A phenylalanine on a surface loop stands out at this site on a Rieske domain-containing protein from Alphaproteobacteria, and the starting antibody Fv surrounds it with side chains from both its heavy and light chains. All structures and binding effects described here come from computation, and none has been measured.

Target sequence: MAWHAVAKAEDVAEGTVRAASAAGIMLALYRIDGAFYATSDVCTHAFALLSDGYLDGDCIECPIHQALFHVPTGEVRSEPASVPLKTYPIRLEGDTLMVEIAED

Starting Fv: VH: EVQLQQSGPELVKPGASVKISCKASGYTLSYEVLHWVKQSHGKSLEWVGYTMSFEGKIGYNQKFKSKATLTLDNSSRTAYMELRSLTSEDSAVYYCVRTQLRKGKSFFDYWGQGTTLTVSS VL: DIKMTQSPSSMYASLGERVTITCKASQGIYNFLSWFQQKPGKSPKTLIYRTDNLKDGVPSRFSGSGSGQDYSLTISSLEYEDMGIYYCLQDADLTLTFGAGTKLELK

Backbone model:
Amino acid sequence: MAWHAVAKAEDVAEGTVRAASAAGIMLALYRIDGAFYATSDVCTHAFALLSDGYLDGDCIECPIHQALFHVPTGEVRSEPASVPLKTYPIRLEGDTLMVEIAED
Amino acid sequence: EVQLQQSGPELVKPGASVKISCKASGYTLSYEVLHWVKQSHGKSLEWVGYTMSFEGKIGYNQKFKSKATLTLDNSSRTAYMELRSLTSEDSAVYYCVRTQLRKGKSFFDYWGQGTTLTVSS
Amino acid sequence: DIKMTQSPSSMYASLGERVTITCKASQGIYNFLSWFQQKPGKSPKTLIYRTDNLKDGVPSRFSGSGSGQDYSLTISSLEYEDMGIYYCLQDADLTLTFGAGTKLELK
Repeated sequence: MAWHAVAKAEDVAEGTVRAASAAGIMLALYRIDGAFYATSDVCTHAFALLSDGYLDGDCIECPIHQALFHVPTGEVRSEPASVPLKTYPIRLEGDTLMVEIAED
Repeated sequence: EVQLQQSGPELVKPGASVKISCKASGYTLSYEVLHWVKQSHGKSLEWVGYTMSFEGKIGYNQKFKSKATLTLDNSSRTAYMELRSLTSEDSAVYYCVRTQLRKGKSFFDYWGQGTTLTVSS
Repeated sequence: DIKMTQSPSSMYASLGERVTITCKASQGIYNFLSWFQQKPGKSPKTLIYRTDNLKDGVPSRFSGSGSGQDYSLTISSLEYEDMGIYYCLQDADLTLTFGAGTKLELK
């Protein structure tokens, strides 16, 4: 497990989602009520990116099927999705967002 | 311009294996998915599976899971499909085809030229 | 797997005629349906994606429509170069399936 710099905090605006990557993983970064979150950017249901989706409160909507996922936990909140998103620990160090990813 | 260049025609004996390649050239995207499609008898189309250029993700149509092995060499931008235990039913034209996940425009935008496989004793 | 039932399997049409080809999905596919054209000896060519989005470079005489389980491809005025086989594809999930194809021939 290692921490990777993925973005500046100022580049992830409140109520938005942004694409990032680290260690070969495609990440979606979120800012919700002042807190930062990270999930896989790849929808578990279709060939689509969550960073292209629609953030509504603490849920991200897949741009293709309108499947909803709870960002803090990755839990499925609507059909047609049935597999939760993988979430990643994220923290702010200075002005930089760091995400923890397995080294394999 | 994106091009998908597939390996040439194959004539093989039943029971053998074959490895078909698909090399991407031109434009490189970090969110690329490469699909394989089988065309039997010049008409019937079947989706075999995919490789993603990122995260090492590979998926299969369940029908082909015991027949095909998909791999991707990111350094050469070449995808491979190995077909094993070949029979006459595997004789077909095989296509690789790309989708790009970026900007919500997930569709088959570039097709390879096809690779003809003939399984004959 | 989502089954795609394509109709007709073949048809004859005259130049200038309006042609309609249909695909019916075994369940709702949320408009994630593409249309392809294949000419003899060539790879398939994408015409339409997401039900009604014309791919760049495809003539405007091609259009798509539909929702839920029922989708159509229309050629408003048939031209000689439109002869070939037409296929639909659903990509509503991670297991993609094609229709059986429609062979379009000149009357």

Numbering runs sequentially along each chain. Binder residues are marked heavy-chain or light-chain, and unmarked residues belong to the target. The phenylalanine is F47, met by heavy-chain H35, Y50, M52 and L101 and light-chain L94 and L96. Heavy-chain CDR-H2 also lies against I25, M26 and V42, while light-chain CDR-L1 reaches I64 and H65. Each trial is compared with the baseline, the best design so far.

Would heavy-chain V33L with light-chain D91Y leave binding unaffected? No, binding is predicted to rise, and the pair enters the baseline. In CDR-H1, heavy-chain V33 only grazes F47, whereas the longer leucine rests against the ring. Light-chain 91 has no lasting target contact in either form. Elsewhere, heavy-chain R102 gains a salt bridge to D41, a hydrogen bond to S51 and contact with L49, while heavy-chain M52 leaves F47. Better nonpolar cover for F47 is a plausible cause, though the edits are not tested apart.

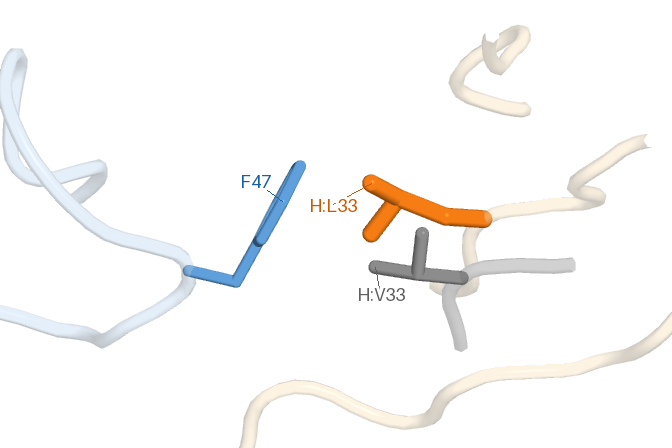
Heavy-chain V33L beside F47, with the old side chain in gray, the new one in orange and the target in blue. Dashes in these pictures mark polar contacts in a single prediction; the text goes by what most predictions agree on, which may be fewer bonds.

Is binding enhanced by heavy-chain F54I/L101I with light-chain D93E? No, it is predicted to be greatly diminished, and the variant has no reliable bound structure. In the baseline, heavy-chain F54 covers M26 and V42, heavy-chain L101 in CDR-H3 covers F47 and L49, and light-chain D93 skims the H45 to F47 stretch. Isoleucine branches close to the backbone and may fit these patches poorly, but no single edit can be blamed.

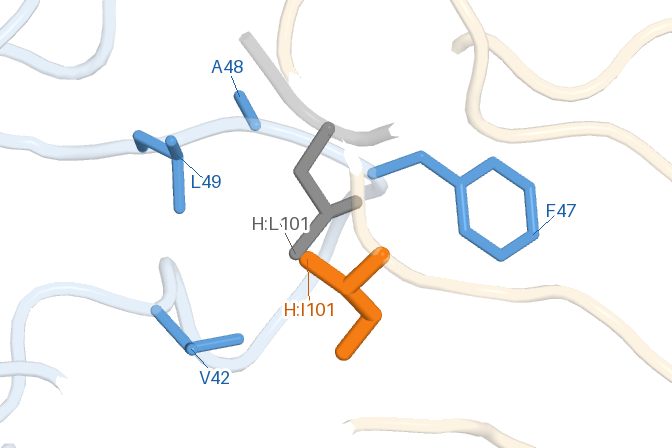
Heavy-chain L101I with V42, F47, A48 and L49.

What affinity change is expected for heavy-chain M52F/F54H/K57R? An increase, and all three CDR-H2 edits are carried forward. Heavy-chain F52 lies on M26 and V42, where methionine only brushed V42. Heavy-chain H54 keeps the phenylalanine's contacts, adds I25, and hydrogen bonds to S40 and the M26 backbone. Heavy-chain R57 reaches V42, where lysine had no steady partner. Nearby, heavy-chain E55 trades its bonds to the G24 and M26 backbone for one to Y88. Histidine's polar ring seems suited to a patch that mixes nonpolar side chains with hydrogen-bonding groups, although the gain belongs to the set.

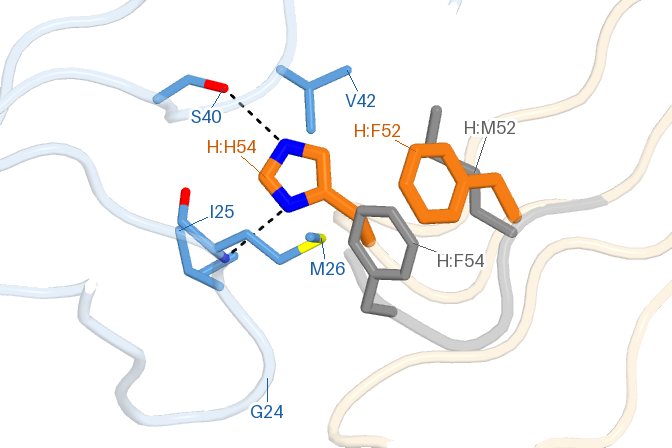
Heavy-chain F54H and M52F with I25, M26, S40 and V42.

In which direction does heavy-chain S53D/L101F with light-chain F32Y shift affinity? Downward, by prediction. Heavy-chain F101 adds M26 and V42 to the leucine's contacts, light-chain Y32 stays on I64, and heavy-chain D53 loses the serine's faint touch on G24. Heavy-chain E55 and R57 gain hydrogen bonds, but heavy-chain H54 loses S40 and heavy-chain R102 loses its bonds to D41 and S51. The larger ring may disturb its neighbours, so wider contact need not mean a better fit.

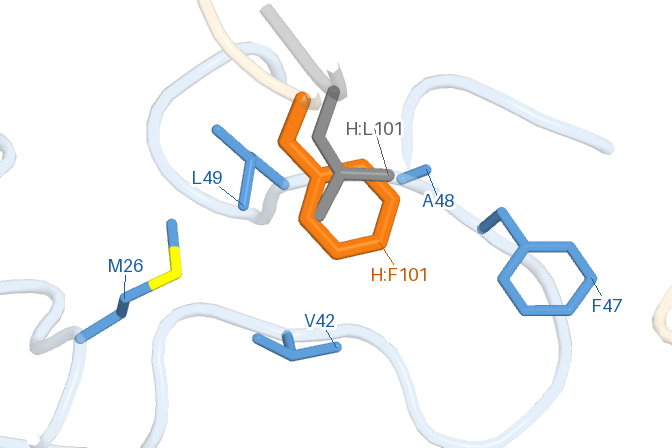
Heavy-chain L101F with M26, V42, F47 and L49.

Is it true that heavy-chain L33Y with light-chain Y30F/L96D would leave binding unchanged? No, predicted binding drops sharply, with no dependable pose. Heavy-chain L33 and light-chain L96 both contact F47 in the baseline, and light-chain Y30 lies on H65. A bulky tyrosine could crowd F47, and an aspartate would put a charge beside its nonpolar ring, but these remain inferences.

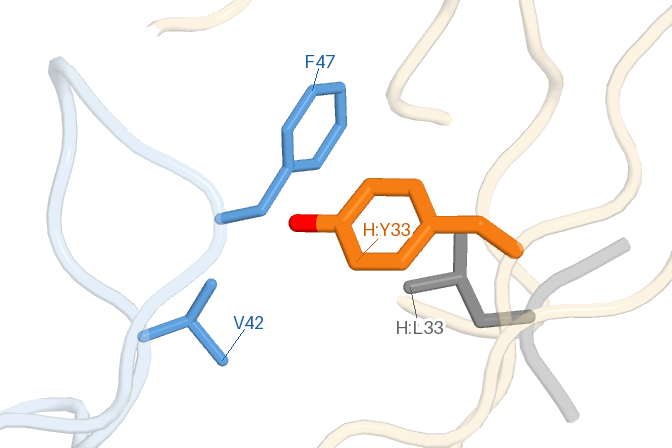
Heavy-chain L33Y with V42 and F47.

Does light-chain Y91R/L96Y enhance binding? No, the prediction is a large loss, and the complex cannot be modelled with confidence. Both positions are in CDR-L3, where light-chain Y91 grazes I64 and light-chain L96 sits against F47. Aspartate and tyrosine have now each replaced that leucine in poor variants, which suggests a preference for a medium-sized nonpolar group. The added arginine could also be responsible.

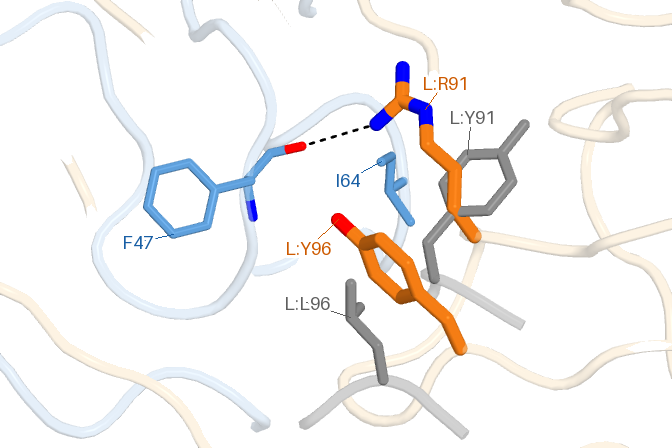
Light-chain Y91R and L96Y with F47 and I64.

What is the expected affinity change for heavy-chain H54Y with light-chain F32W/L94N? A decrease. Heavy-chain Y54 keeps M26, V42 and the bond to S40, but gives up I25 and the M26 backbone bond. Light-chain N94 only skims H45 and F47, where leucine packed along H45, A46 and F47. Heavy-chain F52 also leaves M26, and heavy-chain E55 leaves Y88. Light-chain W32 adds P63 to its I64 contact and heavy-chain K103 bonds to the D52 backbone, apparently without making up the difference.

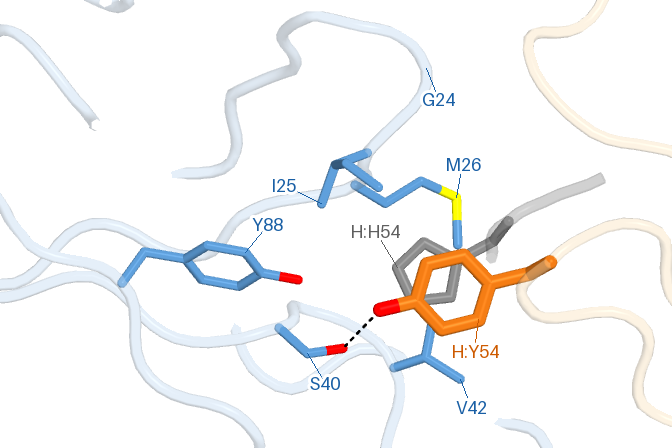
Heavy-chain H54Y with I25, M26, S40, V42 and Y88.

Which way does heavy-chain Y31K with light-chain L94F move affinity? It likely falls. Heavy-chain Y31 lies on M26, but lysine finds no steady contact there. Light-chain F94 keeps all the leucine's partners and adds T44, while heavy-chain E55 loses its bond to Y88. Taking an aromatic face off the methionine is a reasonable explanation, though the bulkier light-chain residue may contribute.

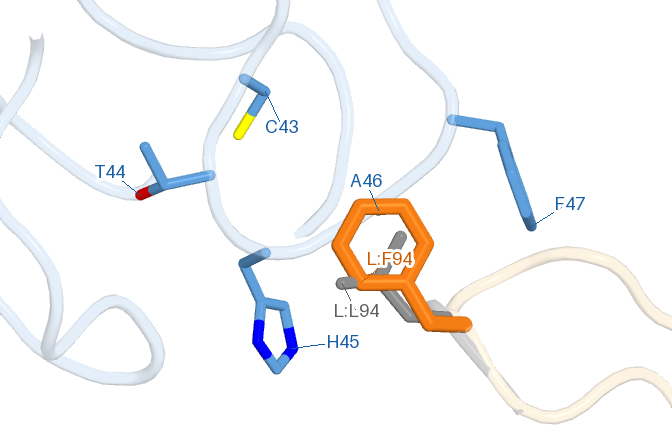
Light-chain L94F with T44, H45, A46 and F47.

Would heavy-chain H54Y with light-chain F32Y leave binding as it is? No, a steep drop is predicted. Light-chain Y32 still rests on I64, but heavy-chain Y54 now lies along G24, I25 and M26, away from V42 and without the histidine's hydrogen bonds. Heavy-chain E55 loses Y88, and heavy-chain W47 comes onto the target's F47. These changes suggest that the Fv sits differently on the site.

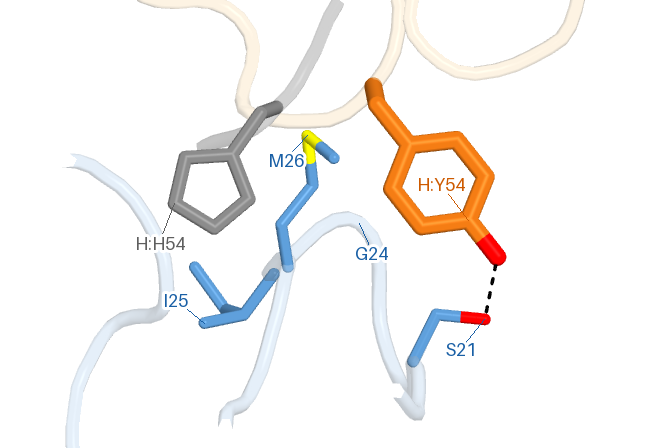
Heavy-chain H54Y with G24, I25 and M26, the old binder laid onto the new pose.

Is binding enhanced by heavy-chain H54Y/Q100L? No, it is predicted to be diminished. Heavy-chain 100 has no steady target contact before or after. This time heavy-chain Y54 keeps the histidine's packing and the M26 backbone bond, but misses S40. Heavy-chain Y31 gains a bond to the G24 backbone, while heavy-chain F52 leaves M26 and heavy-chain E55 leaves Y88. In none of these variants does tyrosine bond to both S40 and M26, perhaps because it is too long to bridge them.

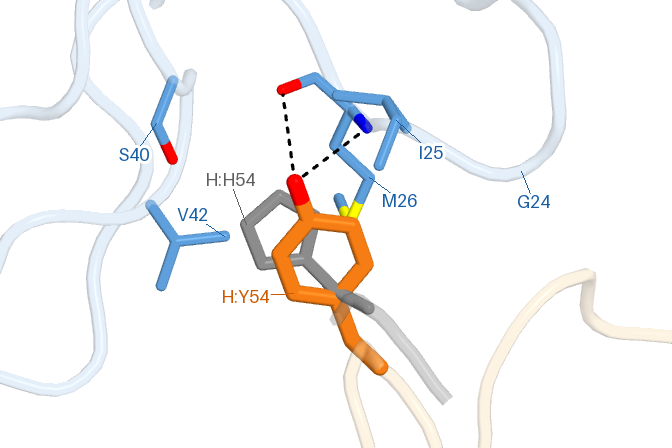
Heavy-chain H54Y with I25, M26, S40 and V42.

What affinity change is expected for light-chain Y30W/Y91L? None to speak of, so the baseline stays. Light-chain W30 lies on H65 as tyrosine does, and light-chain L91 touches I64 just as faintly as before. Heavy-chain R102 loses its hold on S51 and D52, while heavy-chain E55 and S106 gain bonds to the backbone of G24 and F47, respectively. Either aromatic ring appears able to cover H65.

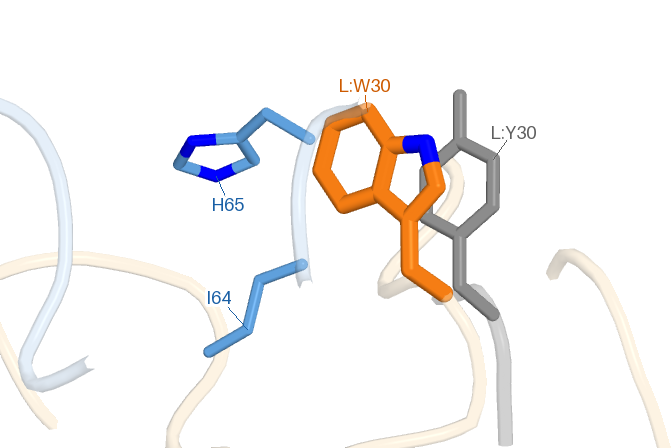
Light-chain Y30W with I64 and H65.

In which direction does heavy-chain Y50A/H54P/R102L shift affinity? Far downward, by prediction, with no trustworthy pose. Alanine removes the heavy-chain Y50 ring from F47. Proline cannot make the side-chain hydrogen bonds of heavy-chain H54 and may distort CDR-H2. Leucine cannot form the salt bridges from heavy-chain R102 to D41 and D52. With so much removed at once, the costs cannot be separated.

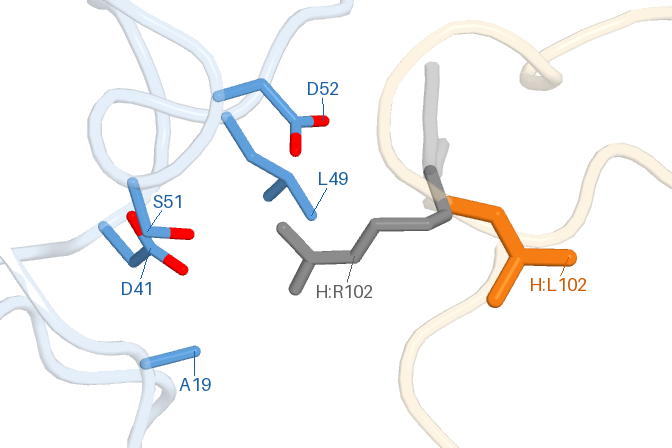
Heavy-chain R102L with D41, L49, S51 and D52, the variant laid onto the earlier design's pose.

Is it true that heavy-chain H54F with light-chain D93S would leave binding unaffected? No, predicted binding falls a long way. Light-chain 93 is marginal to the interface with either side chain. Heavy-chain F54, whose ring has no nitrogen for hydrogen bonding, lies along G24, I25 and M26 and leaves S40 and V42. Heavy-chain E55 loses Y88, and heavy-chain R102 stops packing against D52. This strengthens the inference that histidine helps to position CDR-H2.

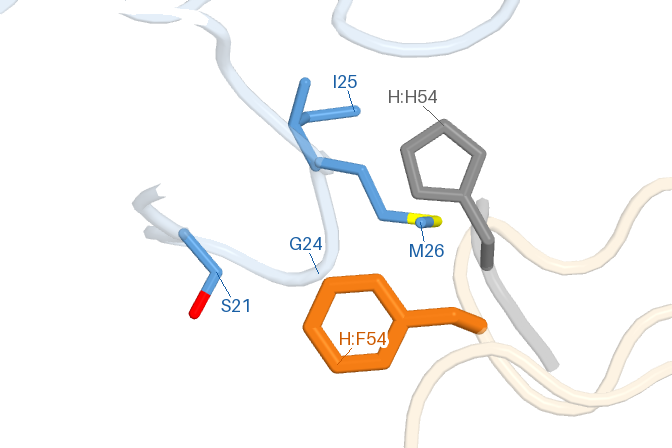
Heavy-chain H54F with G24, I25 and M26, the old binder laid onto the new pose.

Does heavy-chain R102S with light-chain Y91E enhance binding? Yes, it is predicted to, and both edits join the baseline. Heavy-chain S102 only brushes L49 and D52, giving up the arginine's salt bridges and its bond to S51, and light-chain E91 has no lasting target contact. Heavy-chain L101 also leaves F47, and heavy-chain K103 leaves D52. The gains appear in CDR-H2, where heavy-chain E55 and R57 bond to S40 and that glutamate packs against K86. The edited residues' own contacts do not explain the result, but exposed salt bridges may be worth less here than a well-seated CDR-H2.

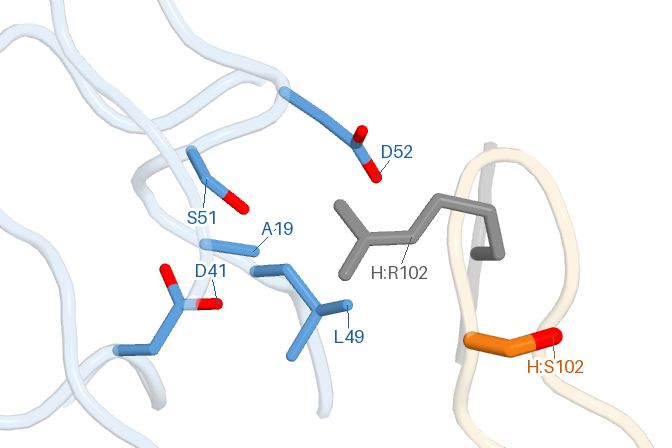
Heavy-chain R102S with D41, L49, S51 and D52.

What is the expected affinity change for heavy-chain S106A with light-chain Y30V/D93G? A large decrease. Heavy-chain A106 touches F47 but lacks the hydroxyl that bonded to its backbone. Light-chain V30 leaves H65 and only grazes I64, and light-chain G93 loses the aspartate's slight contacts. Next door, light-chain L94 loses A46 and its backbone bond with H45, while heavy-chain L101 leaves V42. Valine is probably too small to replace a ring, and glycine may loosen CDR-L3.

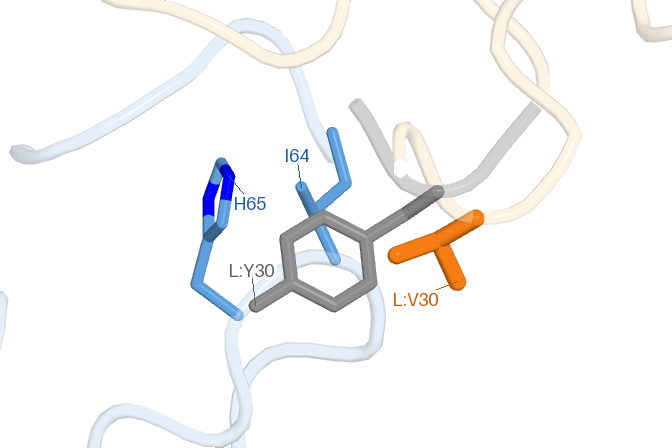
Light-chain Y30V with I64 and H65.

Which way does heavy-chain S53A/H54F/S102R move affinity? It likely drops steeply. Heavy-chain 53 has no steady contact either way. Heavy-chain F54 touches I25 and S40 without hydrogen bonding and leaves M26 and V42, while heavy-chain R57 loses its bonds to S40 and the V42 backbone. The restored heavy-chain R102 only skims L49 and recovers no salt bridge. New packing by heavy-chain Y31, L101 and K103 does not appear to offset the weakened CDR-H2 network.

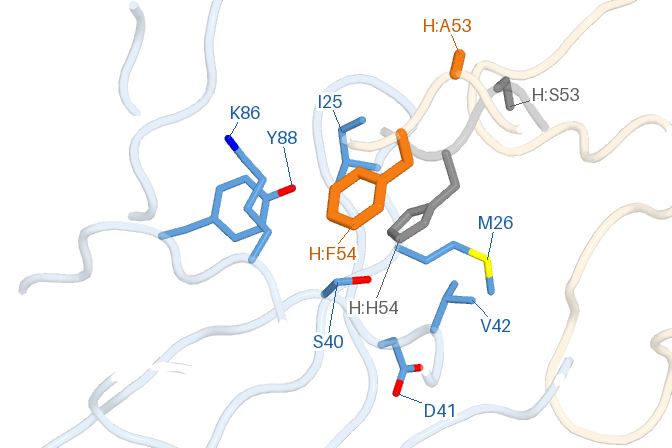
Heavy-chain H54F and S53A with I25, M26, S40 and V42.

Would heavy-chain S30R/E55D with light-chain L96G leave binding unaffected? No, a large drop is predicted, and no credible pose emerges. In the baseline, heavy-chain S30 grazes G24, and heavy-chain E55 bonds to S40 and Y88 while lying against K86. Aspartate keeps the charge but may be too short to reach them. Light-chain L96 now only brushes F47, yet glycine could leave a cavity or make the loop too flexible. The individual effects remain unknown.

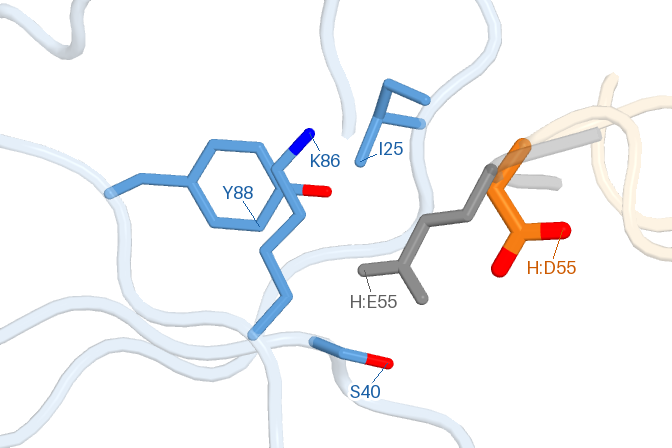
Heavy-chain E55D with S40, K86 and Y88, the variant laid onto the earlier design's pose.

The best design overall is the baseline formed when heavy-chain R102S and light-chain Y91E are added. Relative to the start, it carries heavy-chain V33L/M52F/F54H/K57R/R102S and light-chain D91E. It is predicted to bind far better than the starting Fv, with moderate confidence in the modelled interface.

Final Fv: VH: EVQLQQSGPELVKPGASVKISCKASGYTLSYELLHWVKQSHGKSLEWVGYTFSHEGRIGYNQKFKSKATLTLDNSSRTAYMELRSLTSEDSAVYYCVRTQLSKGKSFFDYWGQGTTLTVSS VL: DIKMTQSPSSMYASLGERVTITCKASQGIYNFLSWFQQKPGKSPKTLIYRTDNLKDGVPSRFSGSGSGQDYSLTISSLEYEDMGIYYCLQEADLTLTFGAGTKLELK

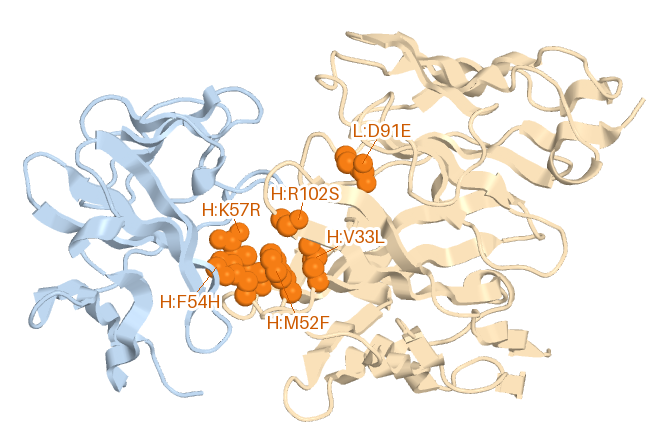
The final complex, with the target in pale blue, the binder in pale orange and side chains that differ from the start as orange spheres.

The predictions favor a binder that cups F47 with aromatic and medium-sized nonpolar side chains: heavy-chain L33, H35 and Y50 and light-chain L94, with leucine kept at light-chain 96 and heavy-chain S106 bonding to the F47 backbone. Around M26 and V42 they favor rings at heavy-chain 31 and 52, with heavy-chain L101 spanning V42 and L49. The most consistent preference is histidine at heavy-chain 54, which packs while bonding to both S40 and the M26 backbone, supported by the long polar side chains of heavy-chain E55 and R57. Aromatic residues at light-chain 30 and 32 cover H65 and I64.

Since edits always come in groups, the cautions are inferences too. The predictions argue against replacing heavy-chain H54, even with another ring, against shortening heavy-chain E55, against removing the rings on M26 and H65, and against putting charge, extra bulk or a gap beside F47. Salt bridges from heavy-chain 102 to D41 and D52 appear dispensable.